The target is HisA, or 1-(5-phosphoribosyl)-5-[(5-phosphoribosylamino)methylideneamino] imidazole-4-carboxamide isomerase, a bacterial enzyme of histidine biosynthesis. The site spans a pocket lined by beta strands and a rim of helices and loops bearing both hydrophobic and charged side chains.

Target sequence: MVIYPAIDIRNGKCVRLLQGRAEDETVYADDPAEMARRWVGEGAQWLHVVDLDGAFEGAPRNTEALARICAASPVPVQTGGGLRTDTDLERVFAAGAARAVLGTRAAERPEDLAPLAARFGGDRLALGLDARDGKVRTRGWVGTCDADAPELARRAAEAGVGTLVYTDISRDGMMRGVNVDAMERMCRAVDCGVIASGGVSTADDVRALAALGCANLVGAIVGKALYEETVTLCGMRAAAGEP

The starting design was a 77-residue minibinder: MLNYDLSSNKEVFFAYVDYLEAKKEGNTEVEDYLEENGMSVEEAKERAREAIIEVGREDLLEAFDEDPDELISINRY

All structures and outcomes here were computed, and none was checked by experiment. Each round mutated the best design so far, called the reference, and was compared with it.

## Round 1: Lys10 to Ile

Lys10, in the binder's first helix, formed salt bridges with target Asp53 and Glu57 and lay against target Phe56. With Ile there, predicted binding was far weaker. No reliable pose emerged, but a short, branched hydrocarbon cannot pair with two acids, which probably explains the loss.

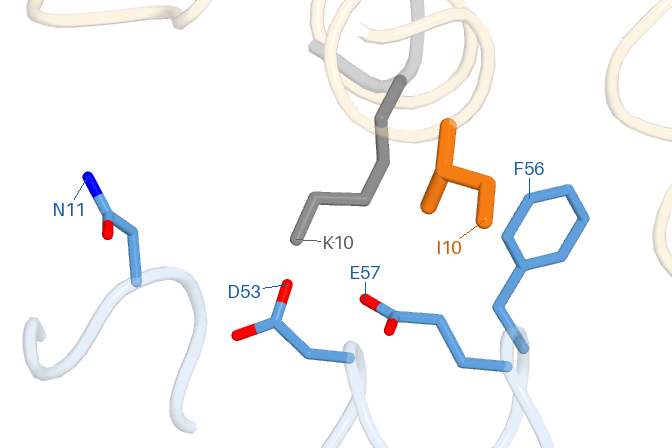
Lys10 to Ile, with the old side chain gray, the new one orange, and target Asn11, Asp53, Phe56 and Glu57 blue. The close-ups each come from a single predicted structure, whose polar contacts are dashed; some don't hold up in repeat predictions, and the text doesn't count them.

## Round 2: Glu11 to Tyr

The binder's neighboring Glu11 hydrogen-bonded to target Asn11. Its Tyr replacement underperformed in silico. The ring touched target Arg10, Asn11 and Asp53 and hydrogen-bonded to the last, but the binder shifted and its Asp67 lost a salt bridge to target Arg132. Making room for the ring may have cost more than it returned.

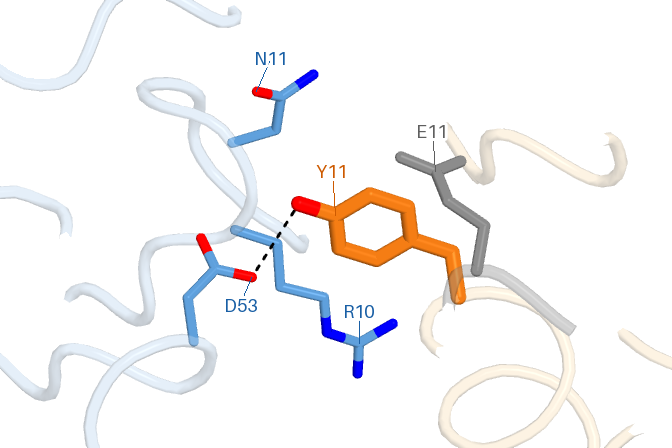
Glu11 to Tyr beside target Arg10, Asn11 and Asp53.

## Round 3: Asp59 to Ala

Asp59, in binder helix 4, only grazed target Arg139. The Ala mutation was heavily disfavored by the calculation and gave no trustworthy pose. So faint a contact does not explain this; Asp59 may support the binder's own structure.

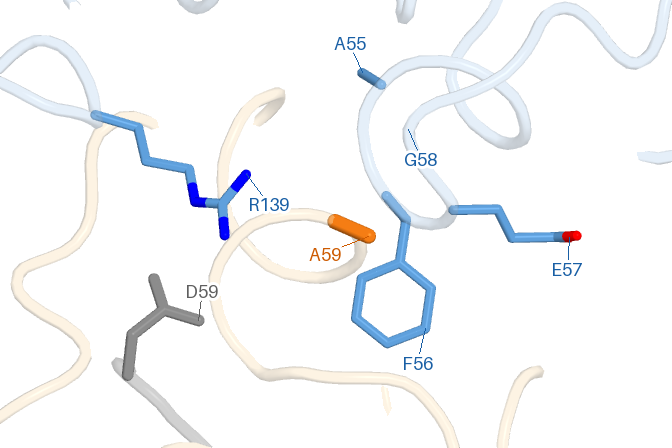
Asp59 to Ala, laid onto the earlier pose, with target Ala55, Phe56, Glu57, Gly58 and Arg139.

## Round 4: Glu11 to Asp

This mutation shortened binder Glu11, the partner of target Asn11, by one carbon. Predicted affinity rose, and the variant became the reference. Asp kept the same hydrogen bond, perhaps making it with less flexibility to give up on binding.

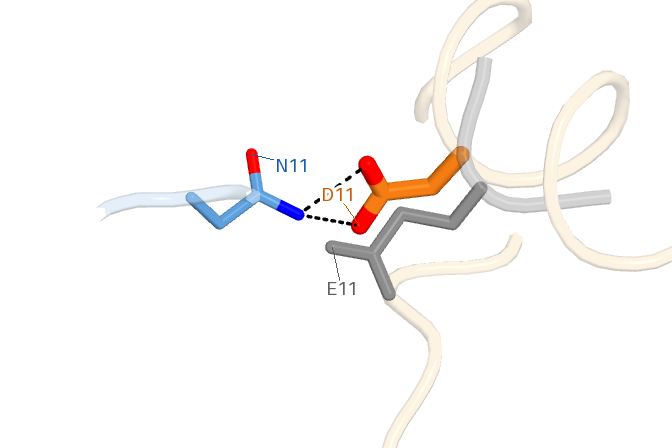
Glu11 to Asp next to target Asn11.

## Round 5: Phe13 to Leu

Phe13, in binder helix 1, rested against target Phe56. The Leu variant came out behind in the prediction. Leu still reached that ring, but the pose moved, and binder Lys10 and Ala51 lost touch with it. New contacts with target Trp141 apparently did not compensate, suggesting that the larger aromatic helps seat the binder.

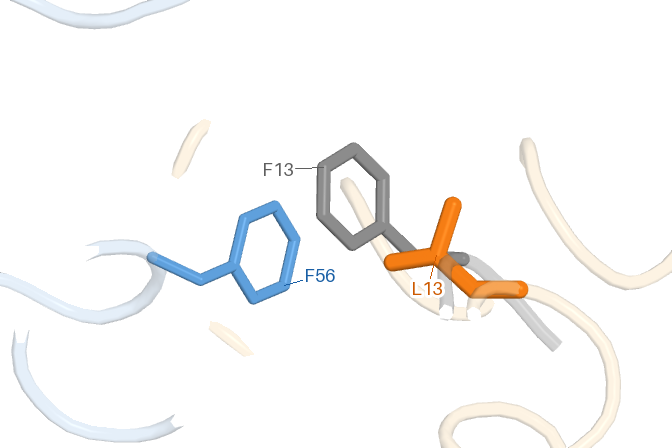
Phe13 to Leu against target Phe56.

## Round 6: Phe13 to Leu and Glu46 to Lys

The same mutation beside target Phe56 was paired with a charge reversal at Glu46, a residue of binder helix 3 with no lasting target contact. Predicted affinity fell sharply. Leu13 still met target Phe56, binder Ala51 again lost it in a shifted pose, and Lys46 found no steady partner. The contacts do not show why the pair cost so much.

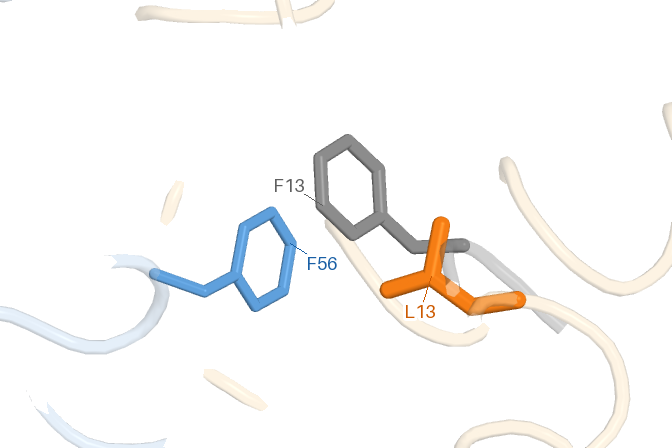
Phe13 to Leu in the double mutant, with target Phe56.

## Round 7: Lys24 to Leu and Asn75 to Phe

Lys24, in binder helix 1, just brushed target Met174, while Asn75, in helix 5, skimmed target Leu52, Ala55 and Phe56. With Leu and Phe in their places, the design outperformed the reference in silico, and both were carried forward.

In the adjusted pose, Leu24 lay against target Ile169 and made a backbone-to-backbone hydrogen bond with target Met175. Phe75 settled onto the three residues Asn had skimmed. Binder Asp11 also traded target Asn11 for a salt bridge with target Arg10. Better hydrophobic coverage is a plausible reason, though neither mutation can be credited alone.

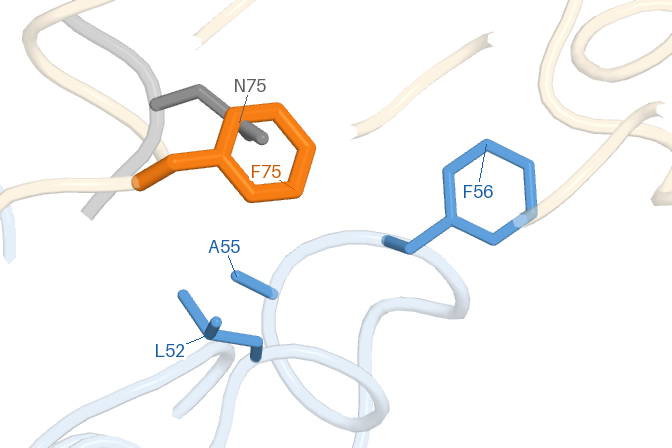
Asn75 to Phe with target Leu52, Ala55 and Phe56.

## Round 8: Asp11 to Asn and Leu24 to Ile

These mutations neutralized binder Asp11, now paired with target Arg10, and reshaped binder Leu24, which touched target Ile169. Predicted binding was essentially unchanged, so the reference stayed. Asn11 hardly reached target Arg10, while Ile24 kept the backbone bond to target Met175 and leaned on that residue. The salt bridge seems dispensable, at least in this combination.

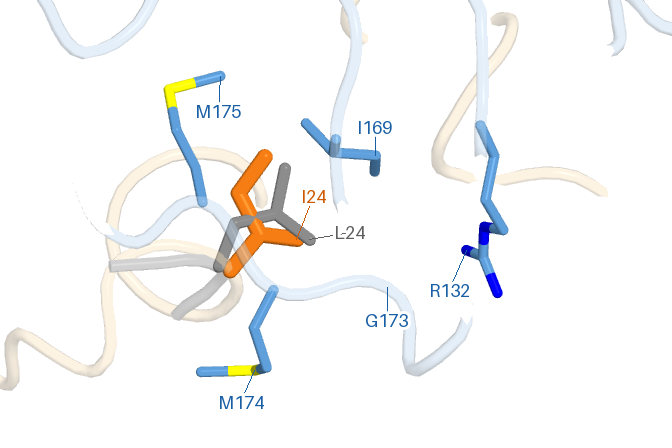
Leu24 to Ile among target Arg132, Ile169, Gly173, Met174 and Met175.

## Round 9: Leu24 to Lys and Val55 to Lys

Lysines replaced binder Leu24, beside target Ile169, and Val55 of binder helix 3, which sat against target Phe56 and Glu57. The prediction came out about level, and neither was kept. Lys24 retained the backbone bond to target Met175 and hydrogen-bonded to the backbone of target Gly173. Lys55 preserved the valine's contacts and added a salt bridge to target Glu57. Lysine's long hydrocarbon stem can probably stand in for a small hydrophobic residue, although opposing effects could have cancelled.

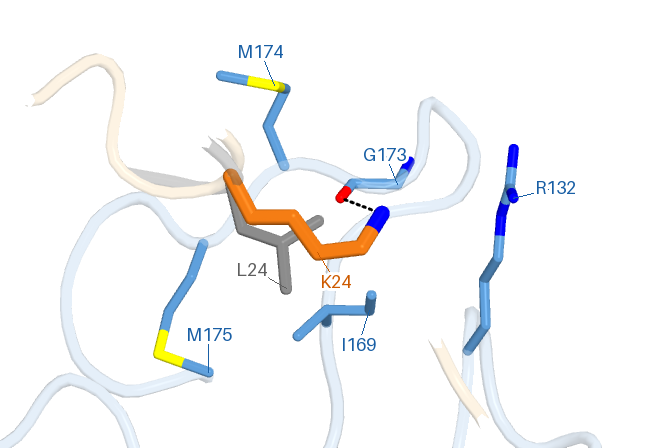
Leu24 to Lys among target Arg132, Ile169, Gly173, Met174 and Met175.

## Round 10: Asn3 to Asp and Phe75 to Val

Asn3, in the binder's opening loop, hydrogen-bonded through its backbone to target Arg10, and binder Phe75 covered target Leu52, Ala55 and Phe56. With Asp and Val substituted, the calculation showed no clear preference, and the reference stood. Asp3 kept the backbone bond, while Val75 only grazed target Val50, Leu52 and Ala55. Either the ring was not essential, or gains such as a salt bridge from binder Asp59 to target Arg84 made up for it.

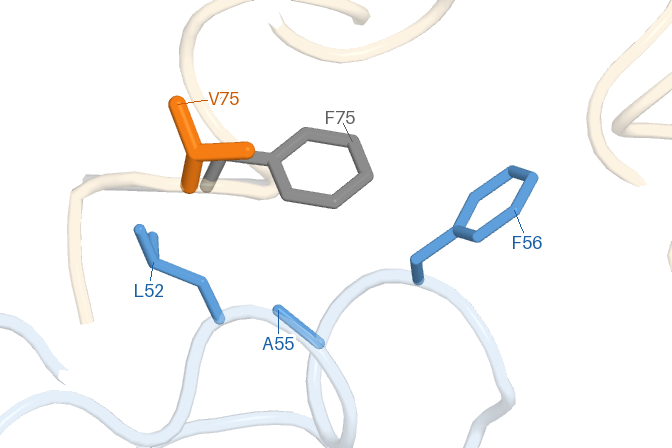
Phe75 to Val with target Leu52, Ala55 and Phe56.

## Round 11: Asp11 to Trp

Binder Asp11, salt-bridged to target Arg10, was exchanged for the largest side chain. Predicted binding was weaker. Trp lay against that arginine, which lost its hydrogen bond to the backbone of binder Asn3. Since Tyr had also lost ground and uncharged Asn had been tolerated, bulk looks a likelier cause than lost charge.

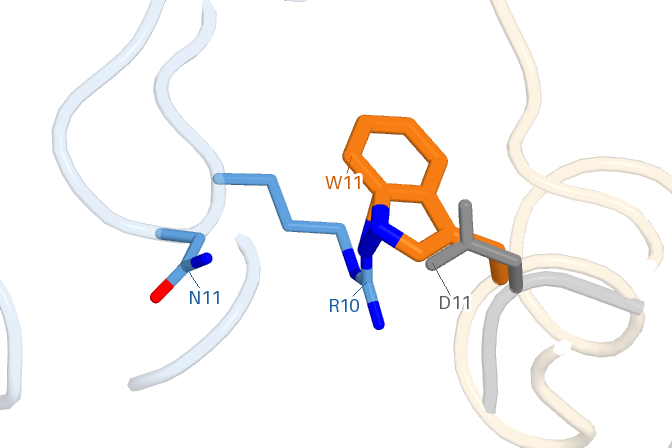
Asp11 to Trp beside target Arg10 and Asn11.

## Round 12: Glu70 to Tyr and Tyr77 to Met

Glu70, in binder helix 5, bridged target Arg105 and Arg139. The binder's terminal Tyr77 reached into the pocket, touching target Val101, Gly128, Asp130 and Val165 and hydrogen-bonding to Asp130 and Thr167. After both mutations, predicted affinity held roughly steady, and the reference was retained.

The binder shifted, placing Tyr70 against target Asp130 and Ile169, and Met77 against target Asp8 and Ile221. New salt bridges from binder Asp18 and Glu21 to target Arg10 and Arg16, respectively, may have helped offset the lost contacts.

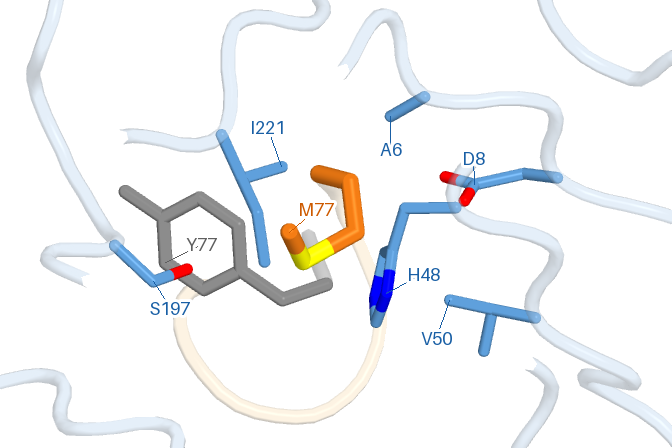
Tyr77 to Met, with the old binder laid onto the new pose, near target Ala6, Asp8, His48, Val50, Ser197 and Ile221.

## Round 13: Glu46 to Lys

Binder Glu46, still without a steady target partner, was now mutated alone. The variant ran about even in silico and was not adopted. Lys46 made no lasting contact either. The reversal therefore seems harmless by itself here, and the steep drop in round 6 may have depended on Leu13 or on that earlier reference.

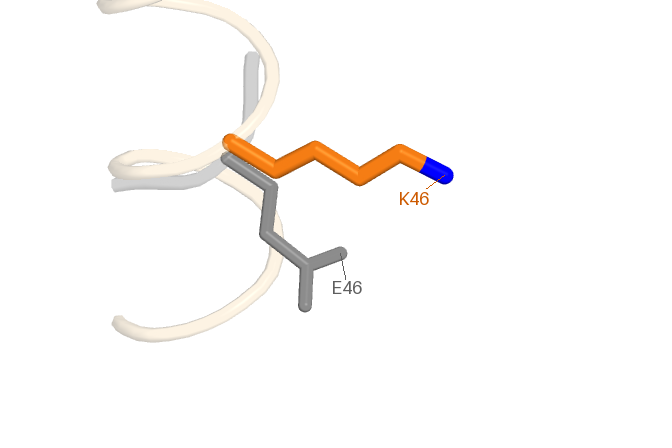
Glu46 to Lys, with no target residue close enough to draw.

## Round 14: Ile74 to Tyr

Ile74, in binder helix 5, made only glancing contact with target Ala55. The calculation favored Tyr, and this variant became the reference. Tyr74 both lay against target Arg105 and hydrogen-bonded to it. Elsewhere, binder Leu60 reached target Phe56 and binder Glu66 paired with target Arg139, though binder Ser73 lost hydrogen bonds. Tyrosine probably suits an arginine because it offers a flat ring together with a polar tip.

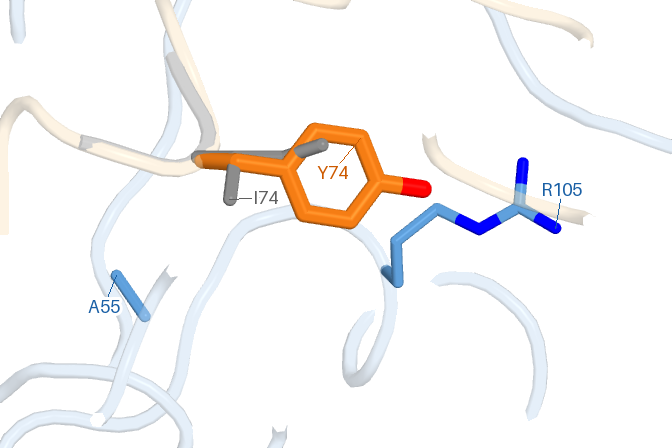
Ile74 to Tyr with target Ala55 and Arg105.

## Round 15: Phe14 to Ala

Phe14, in binder helix 1, nestled among target Arg10, Leu52 and Phe56. Cut back to Ala, it left the design far behind in the prediction. Only the Arg10 contact survived, and target Arg105 lost its polar bonds to binder Glu70 and Tyr74. Removing the ring likely left a gap over the hydrophobic patch.

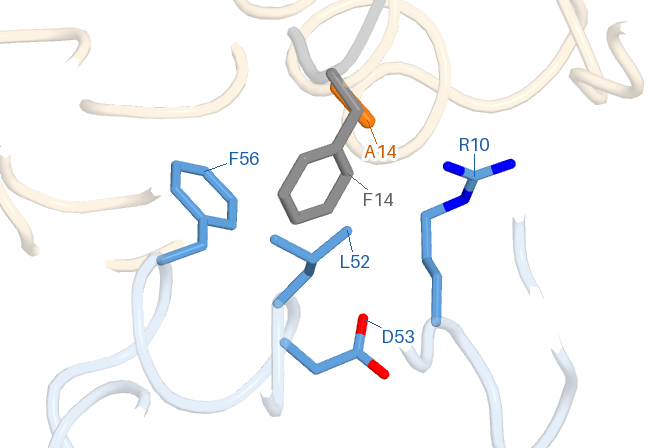
Phe14 to Ala with target Arg10, Leu52, Asp53 and Phe56.

## Round 16: Phe14 to Ala and Tyr74 to Leu

Removal of the binder's Phe14 ring from that patch was combined with Leu in place of Tyr74, the partner of target Arg105. The pair underperformed by a wide margin in silico. Ala14 scarcely reached target Arg10, Leu74 rested on target Ala55, and binder Lys10 lost its salt bridge to target Asp53. Given round 15, the missing Phe14 ring could suffice to explain the drop.

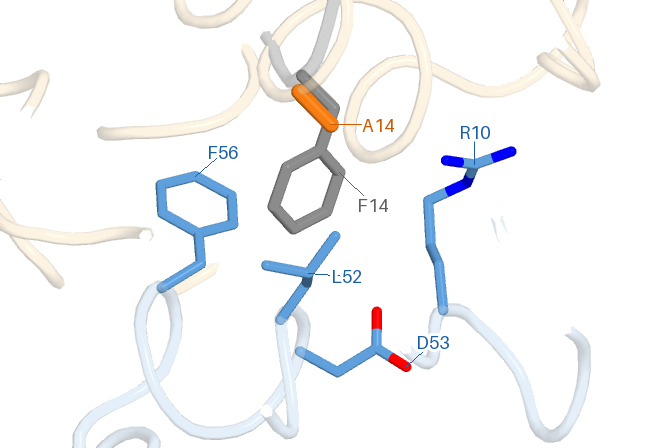
Phe14 to Ala in the double mutant, with target Arg10, Leu52, Asp53 and Phe56.

## Round 17: Tyr77 to Met

Binder Tyr77 lay along target Val101, Gly128, Leu129, Asp130 and Val165, with hydrogen bonds to target Gly81, Leu129 and Thr167. With Met as the sole mutation, predicted affinity fell. Met moved over to target Ala6, His48, Val50 and Ile221, and the shifted binder lost the backbone bond from its Leu24 to target Met175. Both Met variants changed pose, suggesting that tyrosine's ring and hydroxyl hold the tail in place. In round 12, Tyr70 or the different reference may have masked the cost.

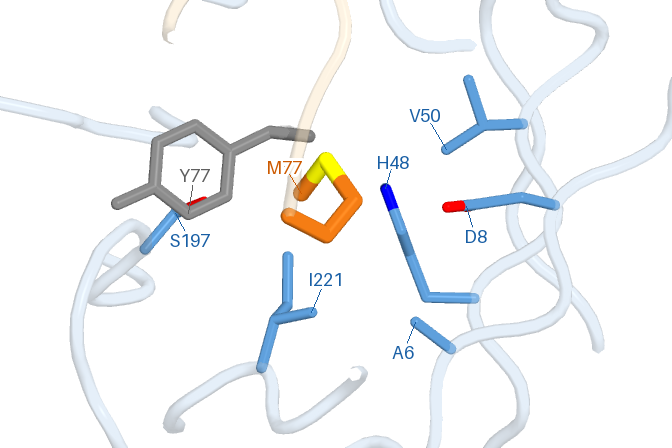
Tyr77 to Met alone, with the old binder laid onto the new pose, near target Ala6, Asp8, His48, Val50, Ser197 and Ile221.

## The resulting design and what the predictions favor

The best design was the one from round 14, with predicted binding far stronger than at the start and a confidently modelled interface. It carried Glu11 to Asp, Lys24 to Leu, Ile74 to Tyr and Asn75 to Phe.

Final sequence: MLNYDLSSNKDVFFAYVDYLEAKLEGNTEVEDYLEENGMSVEEAKERAREAIIEVGREDLLEAFDEDPDELISYFRY

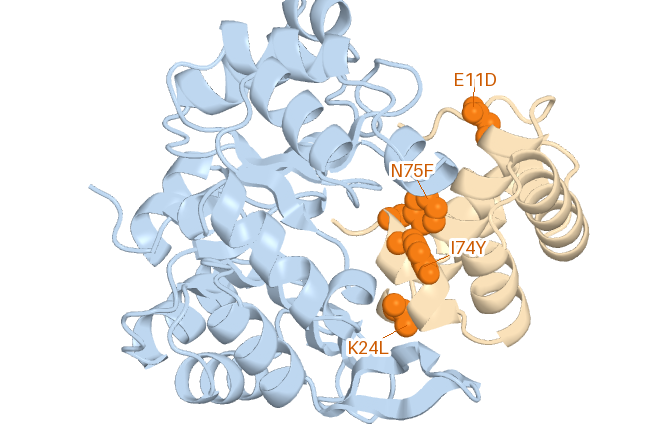
The whole final complex, with the target pale blue, the binder pale orange, and side chains that differ from the start as orange spheres.

Above all, the predictions favor a binder that encloses target Phe56 and its neighbor Leu52. That calls for aromatic rings at binder positions 13 and 14, with Lys10 alongside to pair with target Asp53 and Glu57. They also favor tyrosines at binder position 74, against target Arg105, and at 77, in the pocket. Binder position 11 does best with a short polar residue, and the modelled interface sets binder acids against target Arg132, Arg137, Arg139 and Lys224.

Binder positions 24, 55 and 75 appear more forgiving, though they were changed only in pairs. The changes to avoid, according to the predictions, are smaller side chains at 13 or 14, a hydrophobic replacement for Lys10, bulky aromatics at 11, Met alone at 77, and Ala in place of Asp59, a residue that mattered despite hardly meeting the target.